# Mutating a minibinder against a UPF0102 protein

The target is UPF0102 protein SAMN05444339_102388, from Rhodobacterales: MQDGVRQRTNHYAGLAAEDIVARSYVARGCTEAARRWRGRGGEIDLILRDGIDVIFVEVKKSRTHAQAAQRVTRRQMDRICAAATEFVGTEPRGSLTPMRFDVATVDAAGQVRVIANAFGGW

The starting binder has 84 residues: SEELREAIALLRAEIVVYKMAIRIWRGLRALHVRLARSFPKGSESWRIAESFIRSLSERIEDTKRKIEKRKRQLKEGLEEQARE

Co-folded model of the target and the binder:
Amino acid sequence: MQDGVRQRTNHYAGLAAEDIVARSYVARGCTEAARRWRGRGGEIDLILRDGIDVIFVEVKKSRTHAQAAQRVTRRQMDRICAAATEFVGTEPRGSLTPMRFDVATVDAAGQVRVIANAFGGW
Amino acid sequence: SEELREAIALLRAEIVVYKMAIRIWRGLRALHVRLARSFPKGSESWRIAESFIRSLSERIEDTKRKIEKRKRQLKEGLEEQARE
Repeated sequence: MQDGVRQRTNHYAGLAAEDIVARSYVARGCTEAARRWRGRGGEIDLILRDGIDVIFVEVKKSRTHAQAAQRVTRRQMDRICAAATEFVGTEPRGSLTPMRFDVATVDAAGQVRVIANAFGGW
Repeated sequence: SEELREAIALLRAEIVVYKMAIRIWRGLRALHVRLARSFPKGSESWRIAESFIRSLSERIEDTKRKIEKRKRQLKEGLEEQARE
């Protein structure tokens, strides 16, 4: 049980981080729309709804919030933007869907911080 | 101190993330500008697109203020680090 557990644990730790973050948004009144949604332009870790708003979340986990935030790249954000544009094409309001983009960091203790967020407003 | 080093690292990372967010919101704003042009002026769809353009513009400016605040805090932290 312990032999492959460290590699599988790192994979599952990433899945656990997405779950921790999703629960944080749901506790604040959002509903979950998708996880690991794949479009032609890229993959989005987590998609939430807050009323008519759609929130696209990139989840980063590391020992500290600073280390997690440092792993965000311009390429990732460009791919998220492309994928988000594709996702909203299937929403009732299409390209008129209000969109928000968040980076959520999770530290070793499982604490969530949100960066580049206009949470609650848009 | 380790606390100071971590605070400095977080400020640097937050500035980078905010700069990336502005690029995304500028792209979304440009999209809504194009969509507004595709609707009859004064229509409901046009009004919705215009309201999003305005809101995204405000969010971009607010995020620029957040960046400037972080830059000031970063300068203070680096000065403190030099003193130890």

The target site includes helical residues such as Ala69, Arg74 and Met77, strand residues such as Phe101, Arg113 and Ile115, and a loop around Leu96. The binder meets it mainly through helix 1, with some help from helix 2. Every structure and binding outcome here is a computational prediction, not a measurement. Each round mutates the parent sequence, meaning the best binder so far.

Round 1. Problem: What follows from Met20Phe+Leu28Trp, two aromatic mutations in helix 1? Solution: The pair is predicted to be tolerated, with no gain, so the parent sequence stays. Met20 touches target Val72, Thr73, Arg74 and Met77, whereas phenylalanine keeps only Met77. Trp28 retains target Met99 and trades Phe101 for Ala84 and Thr85. Gains and losses may offset each other.

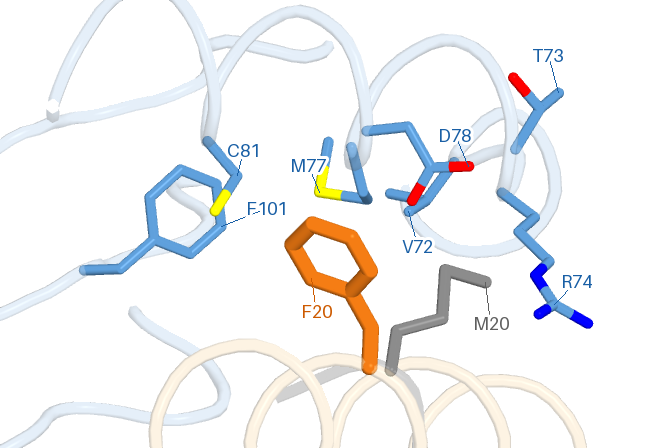
Met20Phe near target Val72, Arg74 and Met77, with the old side chain gray, the new one orange and target residues blue. Only one of the repeated predictions is pictured each time, with dashes for its possible hydrogen bonds; some don't hold up in repeat predictions, and the text doesn't count them.

Round 2. Problem: How does Ala13Gly in helix 1 fare? Solution: Computed binding goes down sharply. Alanine rests against target Ala69, and with glycine the binder has no reliable placement. Losing the methyl group probably removes a close fit, and glycine may also loosen the helix.

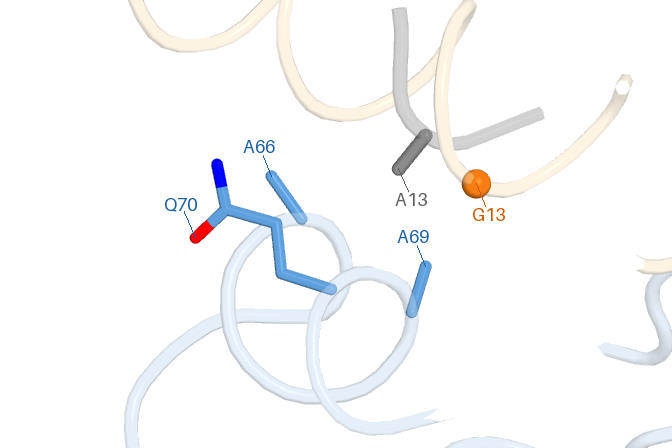
Ala13Gly beside target Ala66, Ala69 and Gln70.

Round 3. Problem: What does Val17Asn do, one helical turn along? Solution: It is predicted to be highly damaging. Valine lies against target Val103 and Ile115, while the asparagine variant cannot be positioned with confidence. A polar amide probably finds few hydrogen-bond partners on this hydrophobic patch.

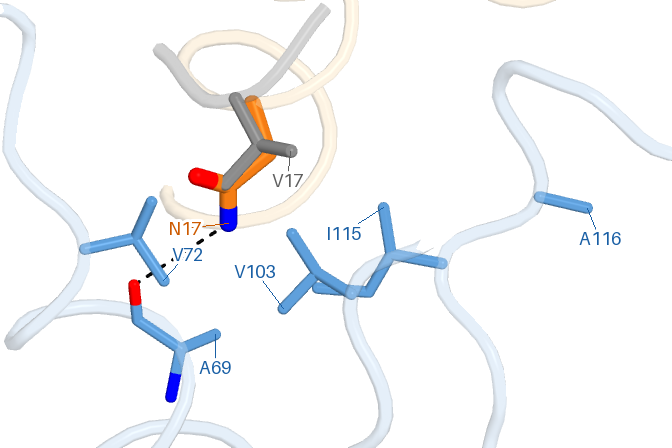
Val17Asn with target Val72, Val103 and Ile115.

Round 4. Problem: How does helix 1 respond to Ala13Asp+Val17Leu? Solution: The variant is predicted to bind far worse. Packing on target Ala69, Val103 and Ile115 gives way to an uncertain arrangement. Aspartate may bury a charge, or leucine may crowd the space valine fills, but their effects cannot be separated.

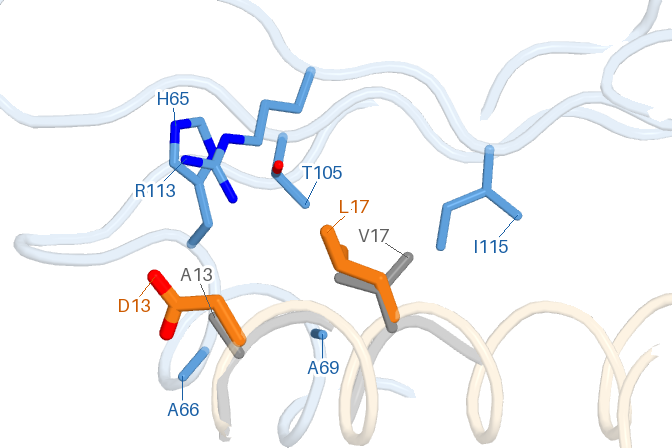
Ala13Asp+Val17Leu near target Ala69 and Ile115, with the old binder laid onto the new pose.

Round 5. Problem: What comes of Leu10Gln+Tyr18Lys, both in helix 1? Solution: Computed binding falls steeply. In the parent sequence, Leu10 covers target His65 and Ala66, and Tyr18 meets target Ala116. The variant has no dependable pose, plausibly because flexible, polar side chains replace nonpolar packing surfaces.

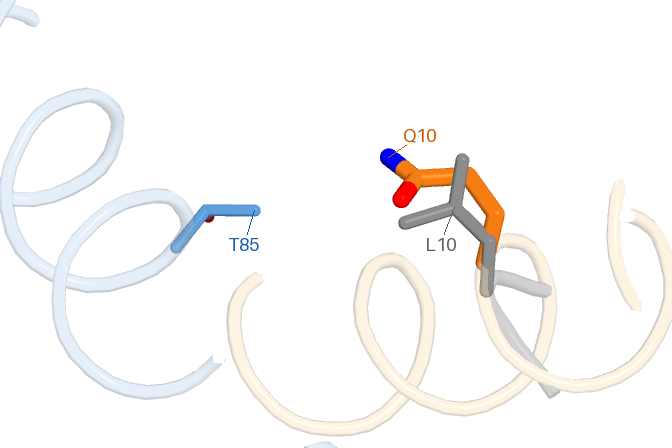
Leu10Gln with target Thr85, the old binder superimposed on the new pose.

Round 6. Problem: What happens with Glu14Asp+Ile48His, one mutation in each helix? Solution: This binder is predicted to bind more weakly. Glu14 forms a salt bridge with target Arg113 and leans on Ile115, while binder Ile48 has no steady partner. The new pose is unclear. Aspartate keeps the charge but may be too short, and histidine could also contribute.

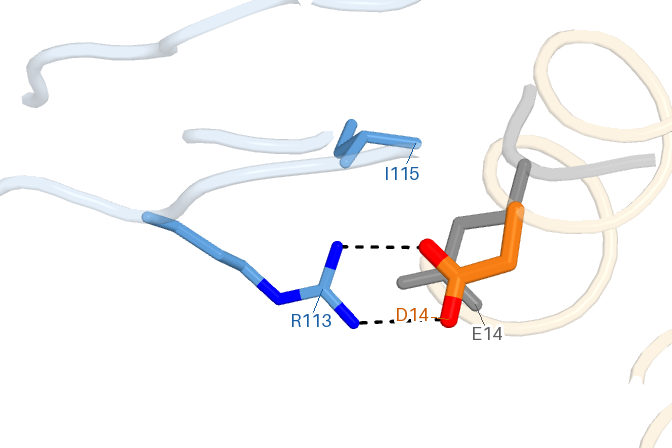
Glu14Asp beside target Arg113 and Ile115.

Round 7. Problem: And Glu14Gln alone? Solution: The mutation is predicted to be damaging. Glutamine has glutamate's length without its charge, which could alter how it meets target Arg113 and Ile115. The variant's placement is too uncertain to establish the cause.

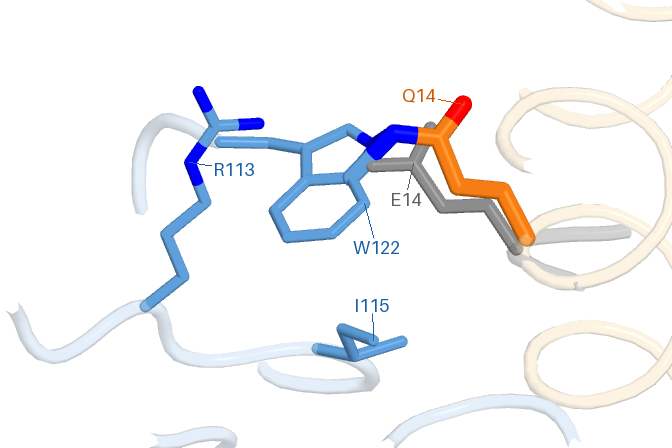
Glu14Gln with target Arg113, Ile115 and Trp122.

Round 8. Problem: What is the effect of Ala21Ile+Arg23Asp in helix 1? Solution: Computed binding goes up greatly, and this becomes the parent sequence. Arg23 holds a positive charge near target Arg74, and aspartate turns that repulsion into a salt bridge. Ile21 reaches target Ala116, where alanine has no steady contact. Binder Leu10 and Tyr18 also gain target Arg113 and Ile115, respectively. Both charge pairing and fuller packing may contribute.

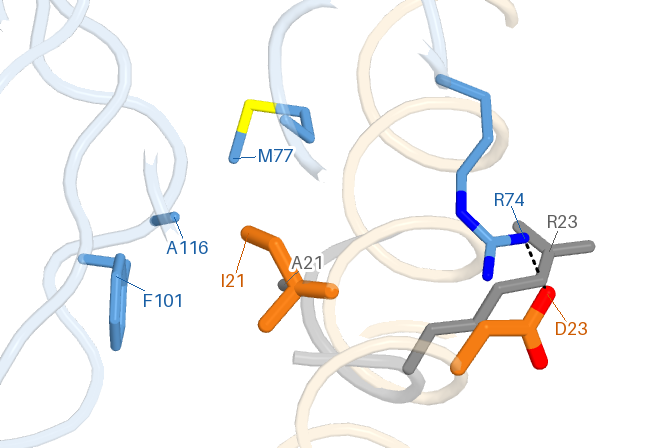
Ala21Ile+Arg23Asp with target Arg74, Met77, Phe101 and Ala116.

Round 9. Problem: How does Ile24Val in helix 1 compare? Solution: It is predicted to bind worse. Valine keeps isoleucine's contacts with target Met77 and Cys81 and even adds Phe101, so the contacts do not explain the loss. The smaller side chain may fill this hydrophobic space less completely.

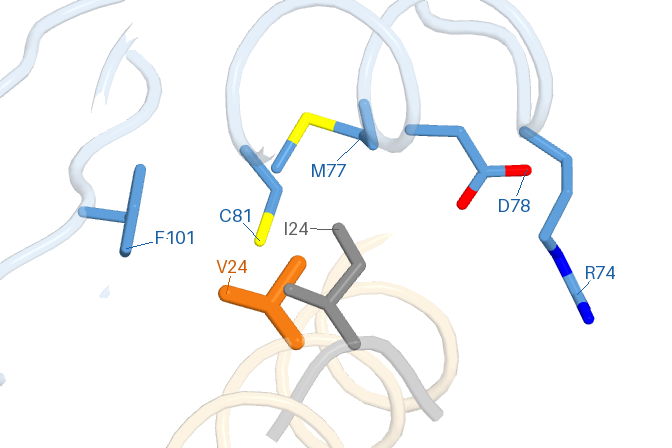
Ile24Val among target Met77, Cys81 and Phe101.

Round 10. Problem: Where does Ala9Trp+Met20Thr in helix 1 lead? Solution: The pair is predicted to be severely damaging. Ala9 only grazes target Ala66 and Gln70, while Met20 spans target Val72, Thr73 and Arg74. No convincing pose emerges after mutation. Tryptophan may lack room, or short, polar threonine may fail to cover the same surface.

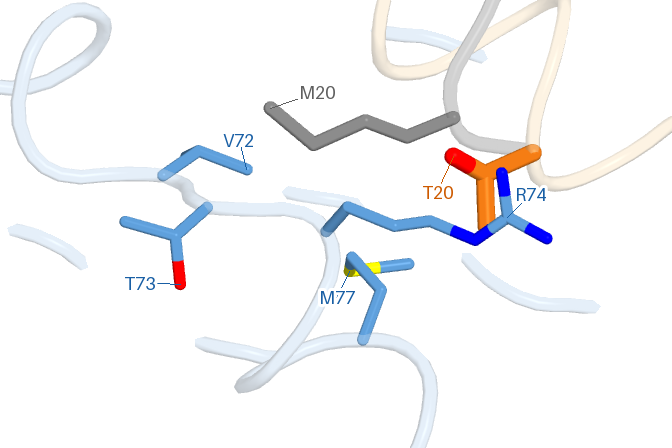
Met20Thr near target Val72, Thr73 and Arg74.

Round 11. Problem: What about the larger hydrophobic residues of Ala13Ile+Val17Met? Solution: Much weaker binding is predicted. Ala13 fits against target Ala69, and Val17 against target Val72, Val103 and Ile115, but the variant's position is unresolved. Together with rounds 2 to 4, this suggests that size matters here as well as hydrophobicity.

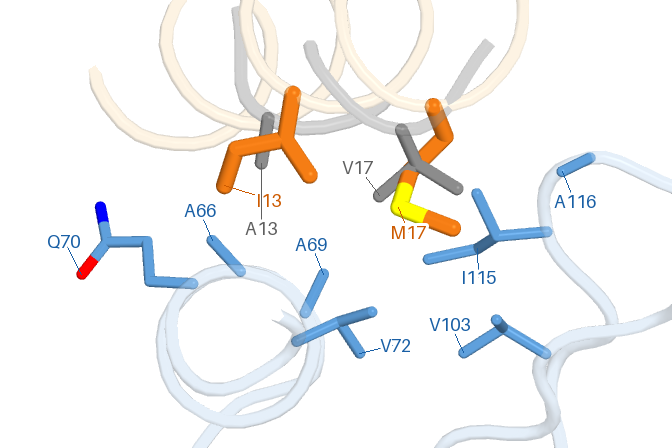
Ala13Ile+Val17Met with target Ala69, Val72, Val103 and Ile115.

Round 12. Problem: What does Phe52Asn do in helix 2? Solution: The variant is predicted to bind more tightly and becomes the parent sequence. Phenylalanine's packing against target Met99 is exchanged for a hydrogen bond to the backbone of target Leu96, so a small amide seems to suit this loop. Elsewhere, binder Ile48 gains target Arg93, and binder Arg59 forms a salt bridge with target Asp53.

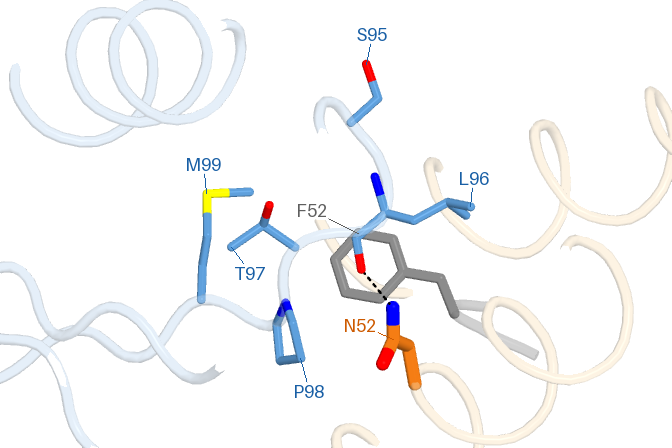
Phe52Asn beside target Leu96, Pro98 and Met99.

Round 13. Problem: How does Leu10His+Ala13Val in helix 1 turn out? Solution: Computed binding drops a long way. His10 keeps target His65 and Ala66 and hydrogen-bonds to Arg113, while Val13 adds target Ala66 and Gln70 to Ala69. However, binder Glu6 loses its hydrogen bond to target Thr64, and binder Glu14 its salt bridge to target Arg113. Extra bulk may displace this end of the helix.

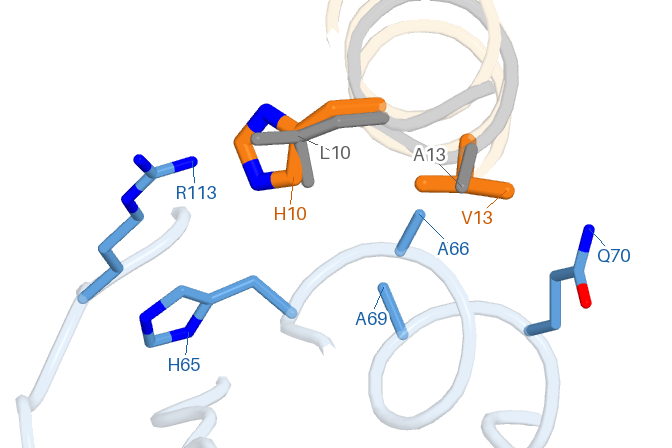
Leu10His+Ala13Val with target His65, Ala66, Ala69 and Arg113.

Round 14. Problem: What results from Ile21Ala+His32Asn in helix 1? Solution: The binder is predicted to bind far worse. Ala21 only brushes target Ala116, and position 32's faint contacts with the target loop shrink to Leu96. Binder Trp25 picks up target Ala116, but Arg59 loses target Asp53. Lost isoleucine packing is a plausible cause, though neither mutation is isolated.

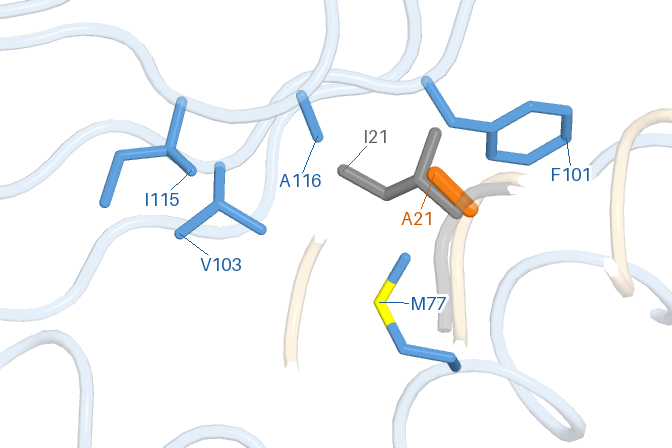
Ile21Ala near target Phe101, Ile115 and Ala116.

Round 15. Problem: How does Ile21Arg+Arg59Lys, spanning both helices, perform? Solution: It is predicted to be very damaging. Arg21 hydrogen-bonds to the target backbone at Phe101 and Ala116. Lys59, however, gives up arginine's salt bridge with target Asp53, its hydrogen bond to the Met99 backbone and its packing on Arg100. Those losses, or burying a charge at position 21, may outweigh the new bonds.

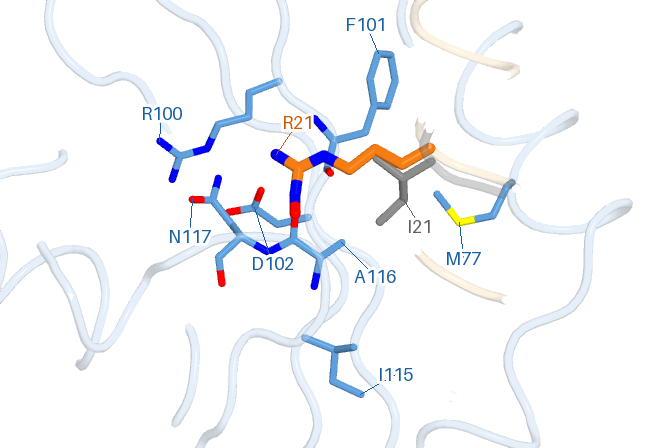
Ile21Arg with target Phe101, Ala116 and Asn117.

Round 16. Problem: What happens with Glu14Arg+Lys66His, again one in each helix? Solution: Computed binding is about level, and the parent sequence is kept. Arg14 loses the salt bridge to target Arg113 but still lies on Ile115. His66 drops a hydrogen bond to the backbone of target Asn117. The salt bridge thus appears dispensable here, and charge alone cannot explain the results at position 14.

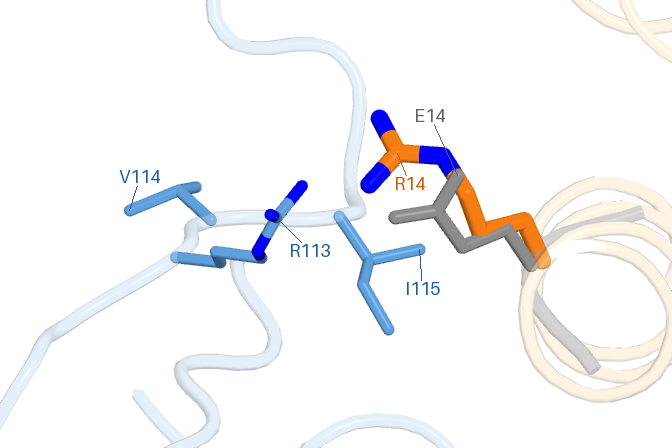
Glu14Arg beside target Arg113, Val114 and Ile115.

Round 17. Problem: What does Leu28Ala+Leu35Val do further along helix 1? Solution: The pair is predicted to bind more weakly. Position 28 loses target Met99 and Phe101, and position 35 keeps target Leu96 but loses Ser95. The shorter side chains probably leave this surface less well covered.

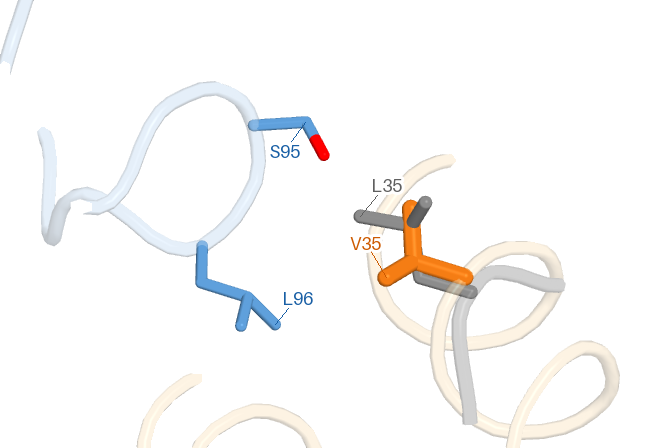
Leu35Val with target Ser95 and Leu96.

Round 18. Problem: How does Trp25Asp+Ser45Asn, in helices 1 and 2, fare? Solution: It is predicted to be advantageous and is carried forward. Asn45 rests on target Leu96, which serine scarcely reaches. Asp25 gives up tryptophan's packing on target Arg100 and just skims Asn117. Binder Arg59 loses both its salt bridge to target Asp53 and its like-charge encounter with target Arg100. Better loop contact or reduced repulsion may explain the gain.

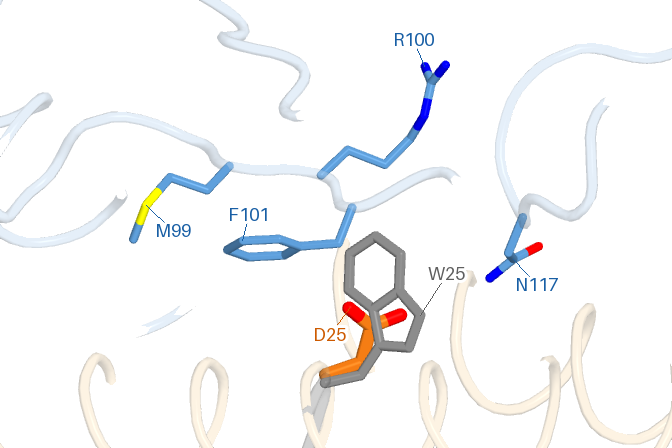
Trp25Asp near target Arg100 and Asn117.

The best design, predicted to bind far better than the start, carries Ala21Ile+Arg23Asp+Trp25Asp+Ser45Asn+Phe52Asn: SEELREAIALLRAEIVVYKMIIDIDRGLRALHVRLARSFPKGSENWRIAESNIRSLSERIEDTKRKIEKRKRQLKEGLEEQARE

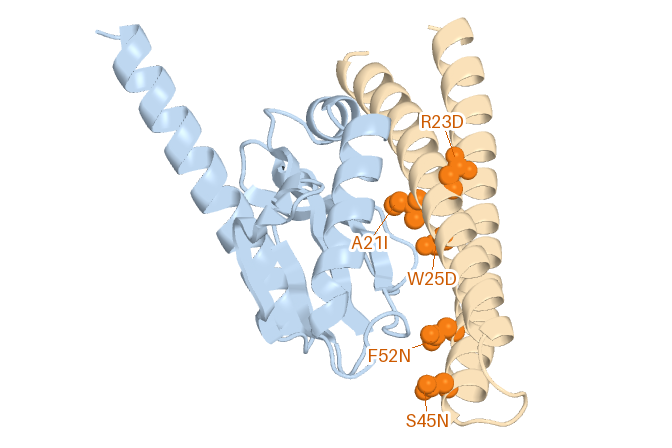
The final complex, with the target pale blue, the binder pale orange and side chains that differ from the start as orange spheres.

For this target, the predictions favor a closely fitted hydrophobic face on binder helix 1. At its center are small Ala13 against target Ala69 and Val17 against target Val72, Val103 and Ile115. Around them, binder Leu10, Tyr18, Met20, Ile21, Ile24, Leu28 and Leu35 supply larger nonpolar surfaces, with aromatics tolerated together at 20 and 28.

The favored polar residues are Asp23 opposite target Arg74, Asn45 and Asn52 at target Leu96, and Arg59 at the backbone of target Met99, with Asp25 accompanying Asn45. Of these, only Asn52 is tested alone. Binder Glu14 is a sound default, although arginine is tolerated in one pairing.

The predictions argue against glycine at binder position 13, asparagine at 17 and valine at 24. Paired mutations also caution against bulk at 13 and 17, polar residues on the hydrophobic face, shortened packing side chains and a positive charge facing target Arg74.